Antibody substitutions at a binding site on 3-dehydroquinate dehydratase

The target, a bacterial 3-dehydroquinate dehydratase: MADIAVIHGPNLNMLGKREPEIYGAMEFDQLNEAIRRMGEQLGHNVQIFQSNHEGAIVDYIQGLSGKSNAIVINPGAFTHTSIAIRDALLAVGIPVIEVHMSNIHKREKFRTKSYICDIALGSIIGFGAQSYLLALAALSGVLGGQKQ

The starting antibody Fv: VH: DVQLQESGPSLVKPSQTLSLTCSVTGDSITNDLWSWIRKFPGNRLEYMGYVLSDRFIVYNPSLKSRISITRDTSKNQYYLDLNSVTTEDTATYYCANNLFDYWGQGTLVTVSA VL: DIVLTQSPATLSVTPGNSVSLSCRASQSVVFLLHWYQQKSHESPRLLIKYAKESLSGIPSRFSGSGSGTDFTLSINSVETEDFGMYFCQQLLTLTPTFGGGTKLEIK

This is the structural model for those sequences.
Amino acid sequence: MADIAVIHGPNLNMLGKREPEIYGAMEFDQLNEAIRRMGEQLGHNVQIFQSNHEGAIVDYIQGLSGKSNAIVINPGAFTHTSIAIRDALLAVGIPVIEVHMSNIHKREKFRTKSYICDIALGSIIGFGAQSYLLALAALSGVLGGQKQ
Amino acid sequence: DVQLQESGPSLVKPSQTLSLTCSVTGDSITNDLWSWIRKFPGNRLEYMGYVLSDRFIVYNPSLKSRISITRDTSKNQYYLDLNSVTTEDTATYYCANNLFDYWGQGTLVTVSA
Amino acid sequence: DIVLTQSPATLSVTPGNSVSLSCRASQSVVFLLHWYQQKSHESPRLLIKYAKESLSGIPSRFSGSGSGTDFTLSINSVETEDFGMYFCQQLLTLTPTFGGGTKLEIK
């Protein structure tokens, strides 16, 4: 059993309310319910945090030290700009998987740079809600909680 | 656009290993999760397993003692090996990507003496 | 294991009429349910993803609804090309499972 923090960056709380052509019609609460259900199936304790504020995400990450065994993070737009989030992740030293629901490499050219990808264990990009679920499954293998 | 094509034998004898290849064009296999699915006579579909990376492969528990999924990134192919087959493994075998919006055409494999 | 029960097993319909196909899950799958069409000699075709999301290239007469354990695929004004098998699939578990299918046939 592992304690896993799932972090959603800016605007993820608006799922189901805008841009259905990019993110589909799924609502944020449905996404989080699916994440919790996958965590339960894997035998993990999942905490979920969302913020539009860079500093709040930094503070939350810092608070995970000694409490969480792994982080799944969708930094949203901060993927491409936030050295602060990158540095917070490095400081706590907790294993990290970066996720994105859309394929950021098929969007605007500025969305191909990630400040997280080189410090993460890996990235899962472009699988919608499944990006988060696959990340939780990957962590089971890494953390020794793997089933089969 | 992405295209998947299954290839391999159409007839395999009981107790042998069934080996199939999925050839992927239009994308690198390193950029997606790749699945094997089979359809039995009588229209039952079974998800067999998938590969995300060389170190992250998941198998259906009912098959885990007999199944192996591997990939070759230089050939842009991934593979299914199913050991110790019986007539109950007769099915049409499909490869597909993670979102299931790209499927191969399917290949019928008959297990018969 | 999450079992998906599709009903009816066979549905006979006159073209032009509307139909609904049912998929019921033994446990909640939240919204992680896909619908597929498969015609003879073809691969499955994804119709609806995540219970209700439309896909480019799929006729608008196909729609999905439901959440949790009860899901419906609706086909408004069935056309002759719609006859074939329809499957649901849940994606909440590590190895997704499929329903047994509904055969849509001409009445």

The site is mostly helical. The antibody's heavy chain covers a nonpolar patch formed by target Phe127, Leu134, Ala137 and Ala138, while its light chain reaches from the target's Gly24–Met26 loop along the helix bearing Gln30, Glu33 and Arg37. Residues are numbered sequentially along each chain, without an antibody numbering scheme. All structures and outcomes here are computed predictions, untested by experiment.

Light-chain Thr93 only grazes target Gln41. Estimate whether T93I improves, impairs or maintains binding. It likely impairs binding, according to the prediction. The mutant cannot be placed reliably on the target, so no new contacts explain the result, though a small polar side chain may suit this spot better than a purely nonpolar one.

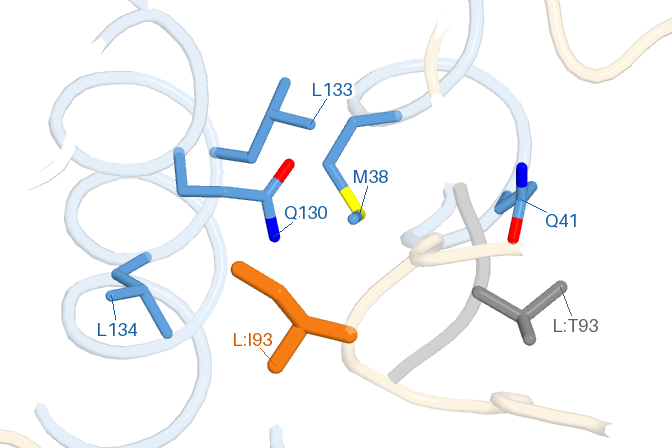
Light-chain T93I, overlaid on the earlier design's pose, with the old side chain gray, the new one orange and target Met38, Gln41, Gln130, Leu133 and Leu134 blue. In every panel, a dashed line is a polar contact in that particular model; some don't hold up in repeat predictions, and the text doesn't count them.

Heavy-chain Phe56 rests against target Ala137 and Ala138. Does F56G improve binding, or is it a liability? It is a predicted liability. Glycine makes no lasting contact, and gains elsewhere, including a hydrogen bond from heavy-chain Arg55 to the backbone of target Leu121, apparently cannot make up for uncovering this nonpolar surface.

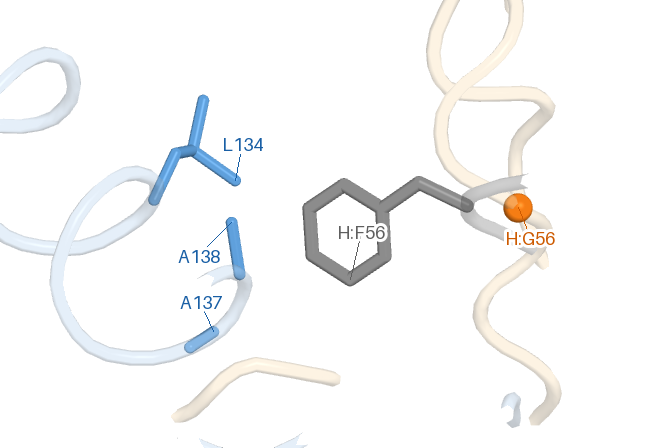
Heavy-chain F56G beside target Leu134, Ala137 and Ala138.

Light-chain Phe31 touches target Met26, Gln30 and Ala129. Following F31I, how does the mutant compare with the starting design? It is predicted to bind better, and F31I is carried forward. Isoleucine keeps the Met26 and Gln30 contacts, while light-chain Leu92 gains packing against target Ala34 and a hydrogen bond from its backbone to target Gln41. Heavy-chain Asp32 leaves target Phe127. The smaller side chain may let the light chain settle more snugly against the helix.

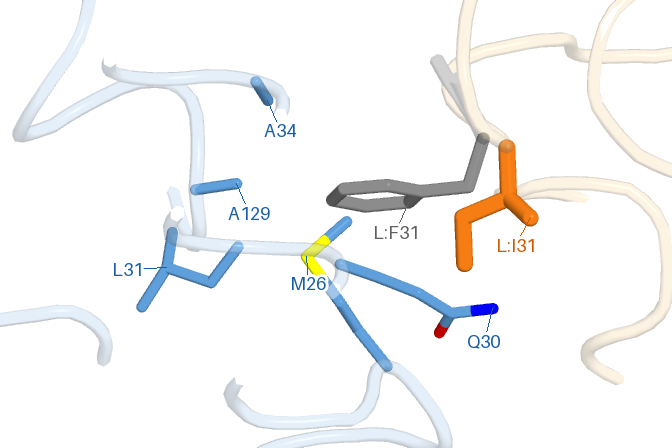
Light-chain F31I among target Met26, Gln30, Leu31, Ala34 and Ala129.

Heavy-chain Arg55 and Ile57 have no stable target contact at this stage. True or false: R55D + I57A strengthens binding. False; predicted binding gets weaker. Neither new residue engages the target. Light-chain Leu94 gains target Leu42, but heavy-chain Leu33 and Phe56 lose target Phe127 and Leu134, respectively. This suggests an indirect loosening at the nonpolar patch, which cannot be assigned to either substitution alone.

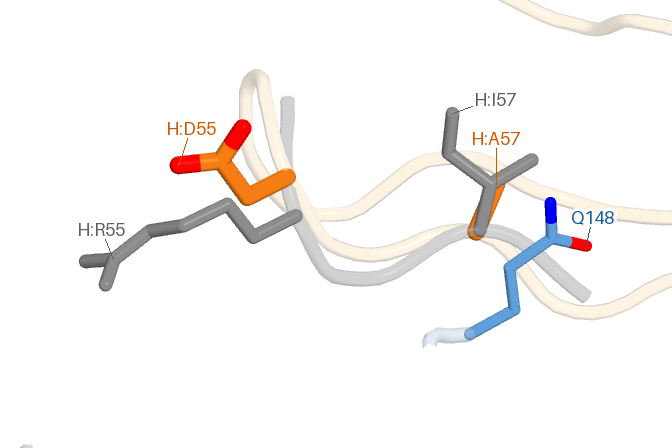
Heavy-chain R55D + I57A with target Gln148.

In the best design so far, heavy-chain Phe56 covers target Leu134, Ala137 and Ala138. Is binding lost with F56K? Yes, predicted binding declines sharply. No dependable bound arrangement emerges, but the likely problem is that a charged, flexible side chain replaces a flat ring over a water-repelling surface.

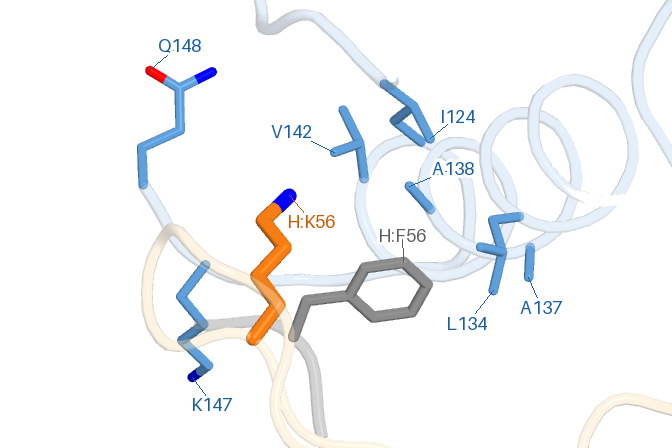
Heavy-chain F56K with target residues including Ile124, Leu134, Ala137, Ala138 and Val142.

Light-chain Ser28 hydrogen-bonds through its backbone to target Arg37. Estimate whether S28V improves, impairs or maintains binding. It is expected to impair binding. Valine lies against Arg37 without that hydrogen bond, and the bond between light-chain Leu92 and target Gln41 also disappears. A wholly nonpolar side chain may sit poorly beside the charged arginine.

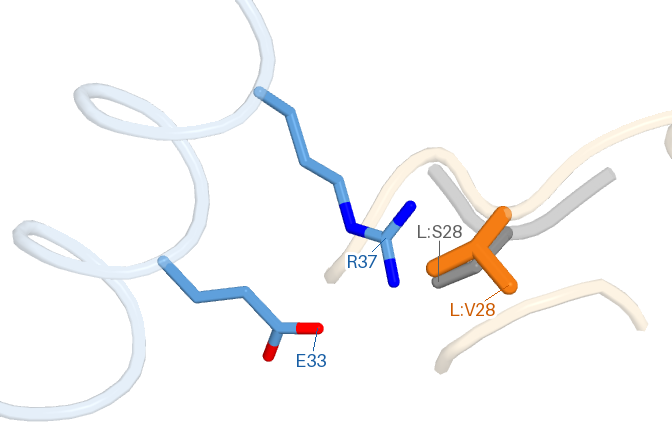
Light-chain S28V near target Glu33 and Arg37.

Light-chain Ser28 therefore stays, with its backbone bond to target Arg37. Does S28T improve binding, or is it a liability? Neither; it is modelled as neutral and is not adopted. Threonine also trades the bond for packing against Arg37, and heavy-chain Asp32 regains target Phe127. Since threonine is shaped like valine, its hydroxyl may be what makes the difference.

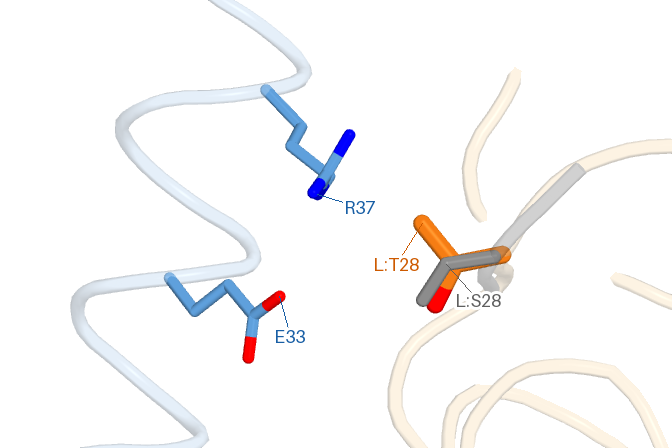
Light-chain S28T near target Glu33 and Arg37.

Light-chain Tyr50 now lies against target Met26, and light-chain Glu53 against target Gly24. Following Y50D + E53D, how does the mutant compare with the best design so far? It is predicted to bind better, and both substitutions are kept. Asp50 only brushes Met26, while Asp53 holds Gly24 and hydrogen-bonds to the backbone of target Ala25, as Glu53 does in the starting design. Heavy-chain Leu33 loses target Phe127. The restored bond may help anchor the target loop, but the two substitutions' effects cannot be separated.

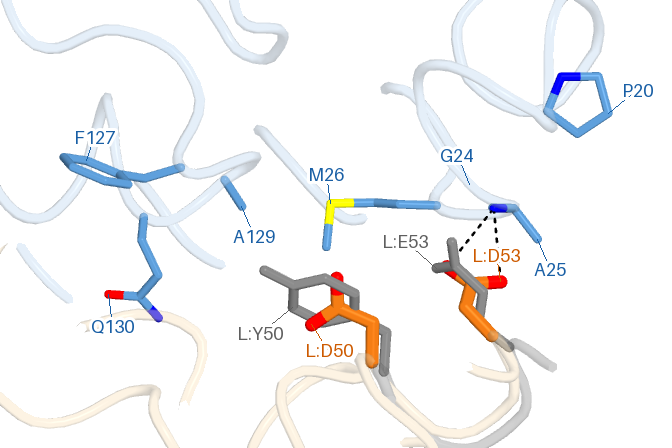
Light-chain Y50D + E53D with target residues including Gly24, Ala25, Met26 and Phe127.

Heavy-chain Asp54 makes no consistent contact with the target. True or false: D54E strengthens binding. False; computed binding is essentially unchanged, and aspartate stays. Heavy-chain Leu33 recovers target Phe127 as light-chain Lys52 loses target Ala25. Glutamate keeps the charge and still finds no partner, which probably explains the lack of effect.

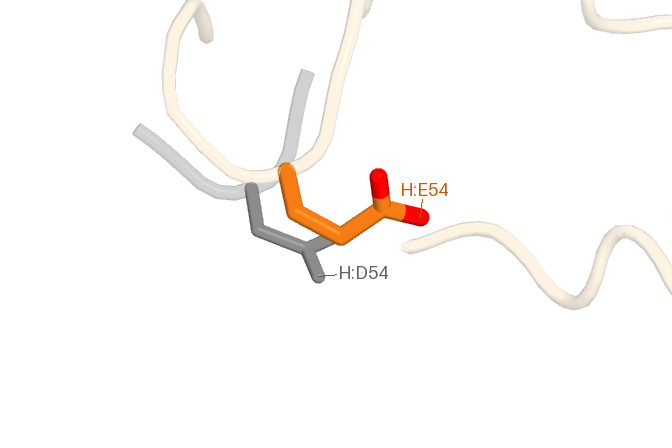
Heavy-chain D54E, with no target residue near enough to draw.

Heavy-chain Trp34 also lacks a steady partner on the target. Is binding lost with W34Q? No, the prediction is a gain, and W34Q is carried forward. Glutamine makes no lasting contact either. However, heavy-chain Leu33 picks up target Phe127, and heavy-chain Leu99 and light-chain Leu91 meet target Gln130, while heavy-chain Phe56 and Asn98 give up target Ala137 and Phe127, respectively. Removing the bulky ring may let neighbouring loops settle into a better fit.

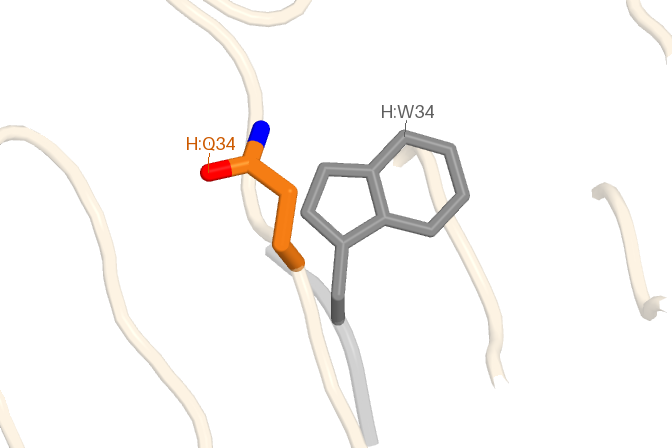
Heavy-chain W34Q, with no target residue near enough to draw.

Light-chain Ile31 touches target Met26 and Gln30, and light-chain Lys52 touches target Ala25. Estimate whether I31Y + K52F improves, impairs or maintains binding. It is predicted to impair binding severely. Both rings keep the old partners, but light-chain Asp53 loses its contact with target Gly24 and its hydrogen bond to Ala25. Added bulk may displace Asp53 from the target loop, though either substitution, or both, could be responsible.

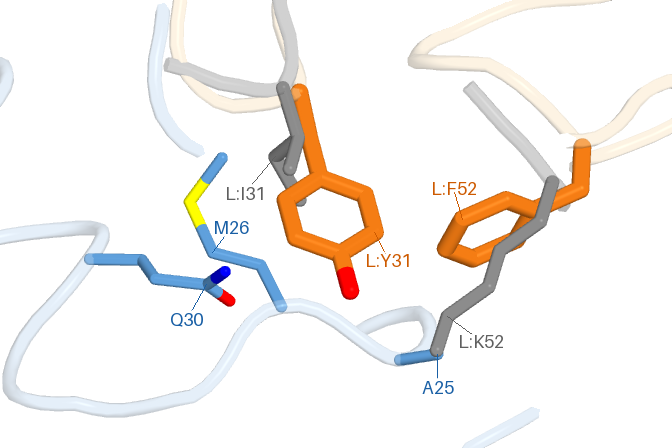
Light-chain I31Y + K52F beside target Ala25, Met26 and Gln30.

Heavy-chain Arg55 now hydrogen-bonds to the backbone of target Leu121. Does R55L improve binding, or is it a liability? Neither; its predicted effect is neutral, so arginine remains. Leucine leans on target Ile124 instead, heavy-chain Phe56 regains target Ala137, and light-chain Leu94 loses target Leu42. New nonpolar contacts may roughly offset what is lost.

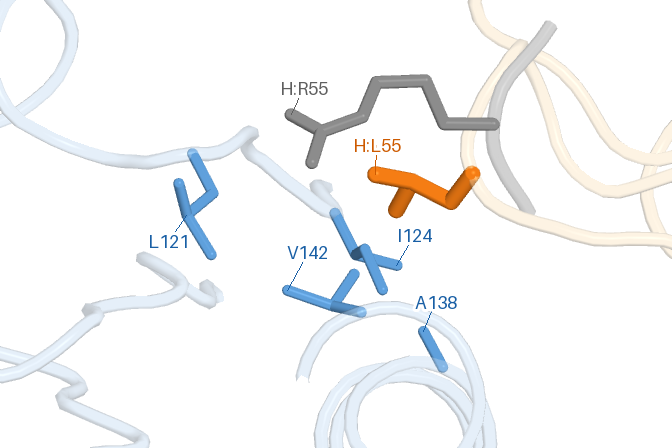
Heavy-chain R55L near target Leu121, Ile124, Ala138 and Val142.

Heavy-chain R55Y replaces the same arginine, bonded to target Leu121. Following this substitution, how does the mutant compare with the best design so far? It is expected to bind comparably and is not kept. Tyrosine makes no stable target contact, which suggests that the arginine's hydrogen bond contributes little.

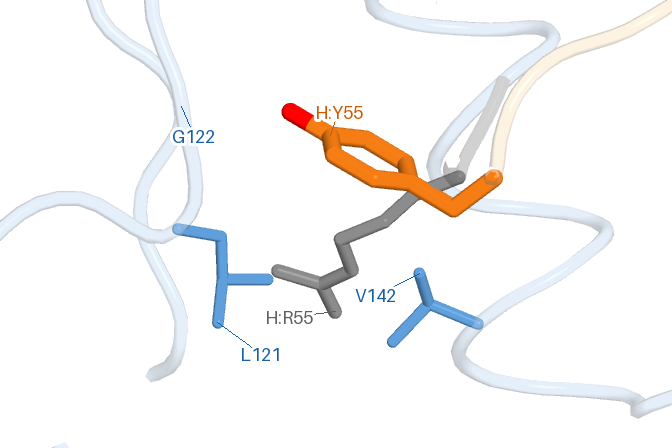
Heavy-chain R55Y near target Leu121, Gly122 and Val142.

Light-chain Val30 sits against target Gln30 and Glu33, and light-chain Thr93 against target Gln41. True or false: V30D + T93S strengthens binding. False; predicted binding gets much weaker. Asp30 merely skims target Gln30, Glu33, Ala34 and Arg37, Ser93 hardly reaches target Met38 and Gln41, and light-chain Lys52 loses target Ala25. Repulsion between Asp30 and Glu33 is plausible, but losing threonine's methyl group may also matter.

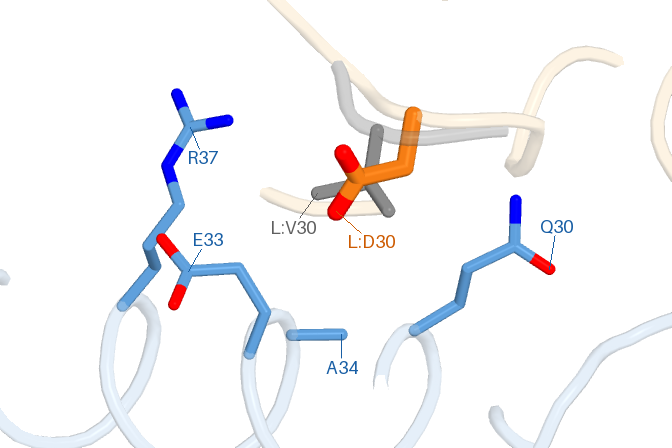
Light-chain V30D beside target Gln30, Glu33, Ala34 and Arg37.

The best design overall combines light-chain F31I + Y50D + E53D with heavy-chain W34Q. It is predicted to bind far better than the starting design, with a confidently modelled interface.

Its sequence: VH: DVQLQESGPSLVKPSQTLSLTCSVTGDSITNDLQSWIRKFPGNRLEYMGYVLSDRFIVYNPSLKSRISITRDTSKNQYYLDLNSVTTEDTATYYCANNLFDYWGQGTLVTVSA VL: DIVLTQSPATLSVTPGNSVSLSCRASQSVVILLHWYQQKSHESPRLLIKDAKDSLSGIPSRFSGSGSGTDFTLSINSVETEDFGMYFCQQLLTLTPTFGGGTKLEIK

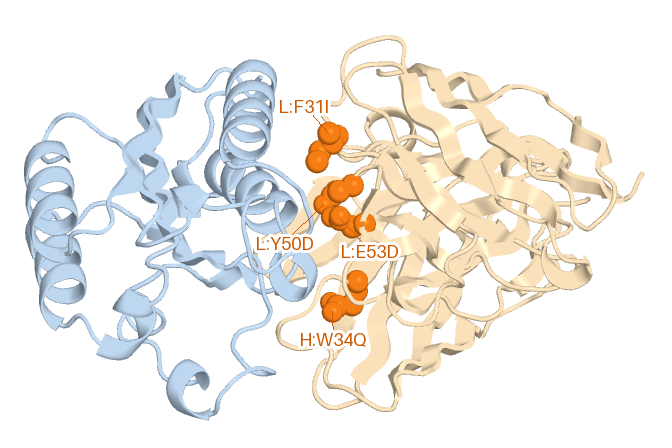
The whole final complex, with the target pale blue, the antibody pale orange and side chains that differ from the start as orange spheres.

The predictions favor nonpolar cover for target Ile124, Phe127, Leu134, Ala138 and Val142, supplied by heavy-chain Leu33, Tyr50, Leu52, Phe56 and Leu99. Keep a large hydrophobic side chain at heavy-chain position 56, avoiding glycine or lysine. Heavy-chain position 34 does better with glutamine than tryptophan, apparently indirectly, while position 54 tolerates glutamate and position 55 leucine or tyrosine.

Along the target helix from Gln30 to Leu42, the predictions favor compact nonpolar residues at light-chain positions 30 and 31, serine or threonine at 28, and threonine at 93 between the contacting Leu92 and Leu94. At the target's Gly24–Met26 loop, they favor the light-chain pair Asp50 and Asp53, with Asp53 accepting a hydrogen bond from the target backbone. In the light chain, avoid valine at 28, isoleucine at 93, aromatic rings at 31 and 52 together, and aspartate at 30 combined with serine at 93.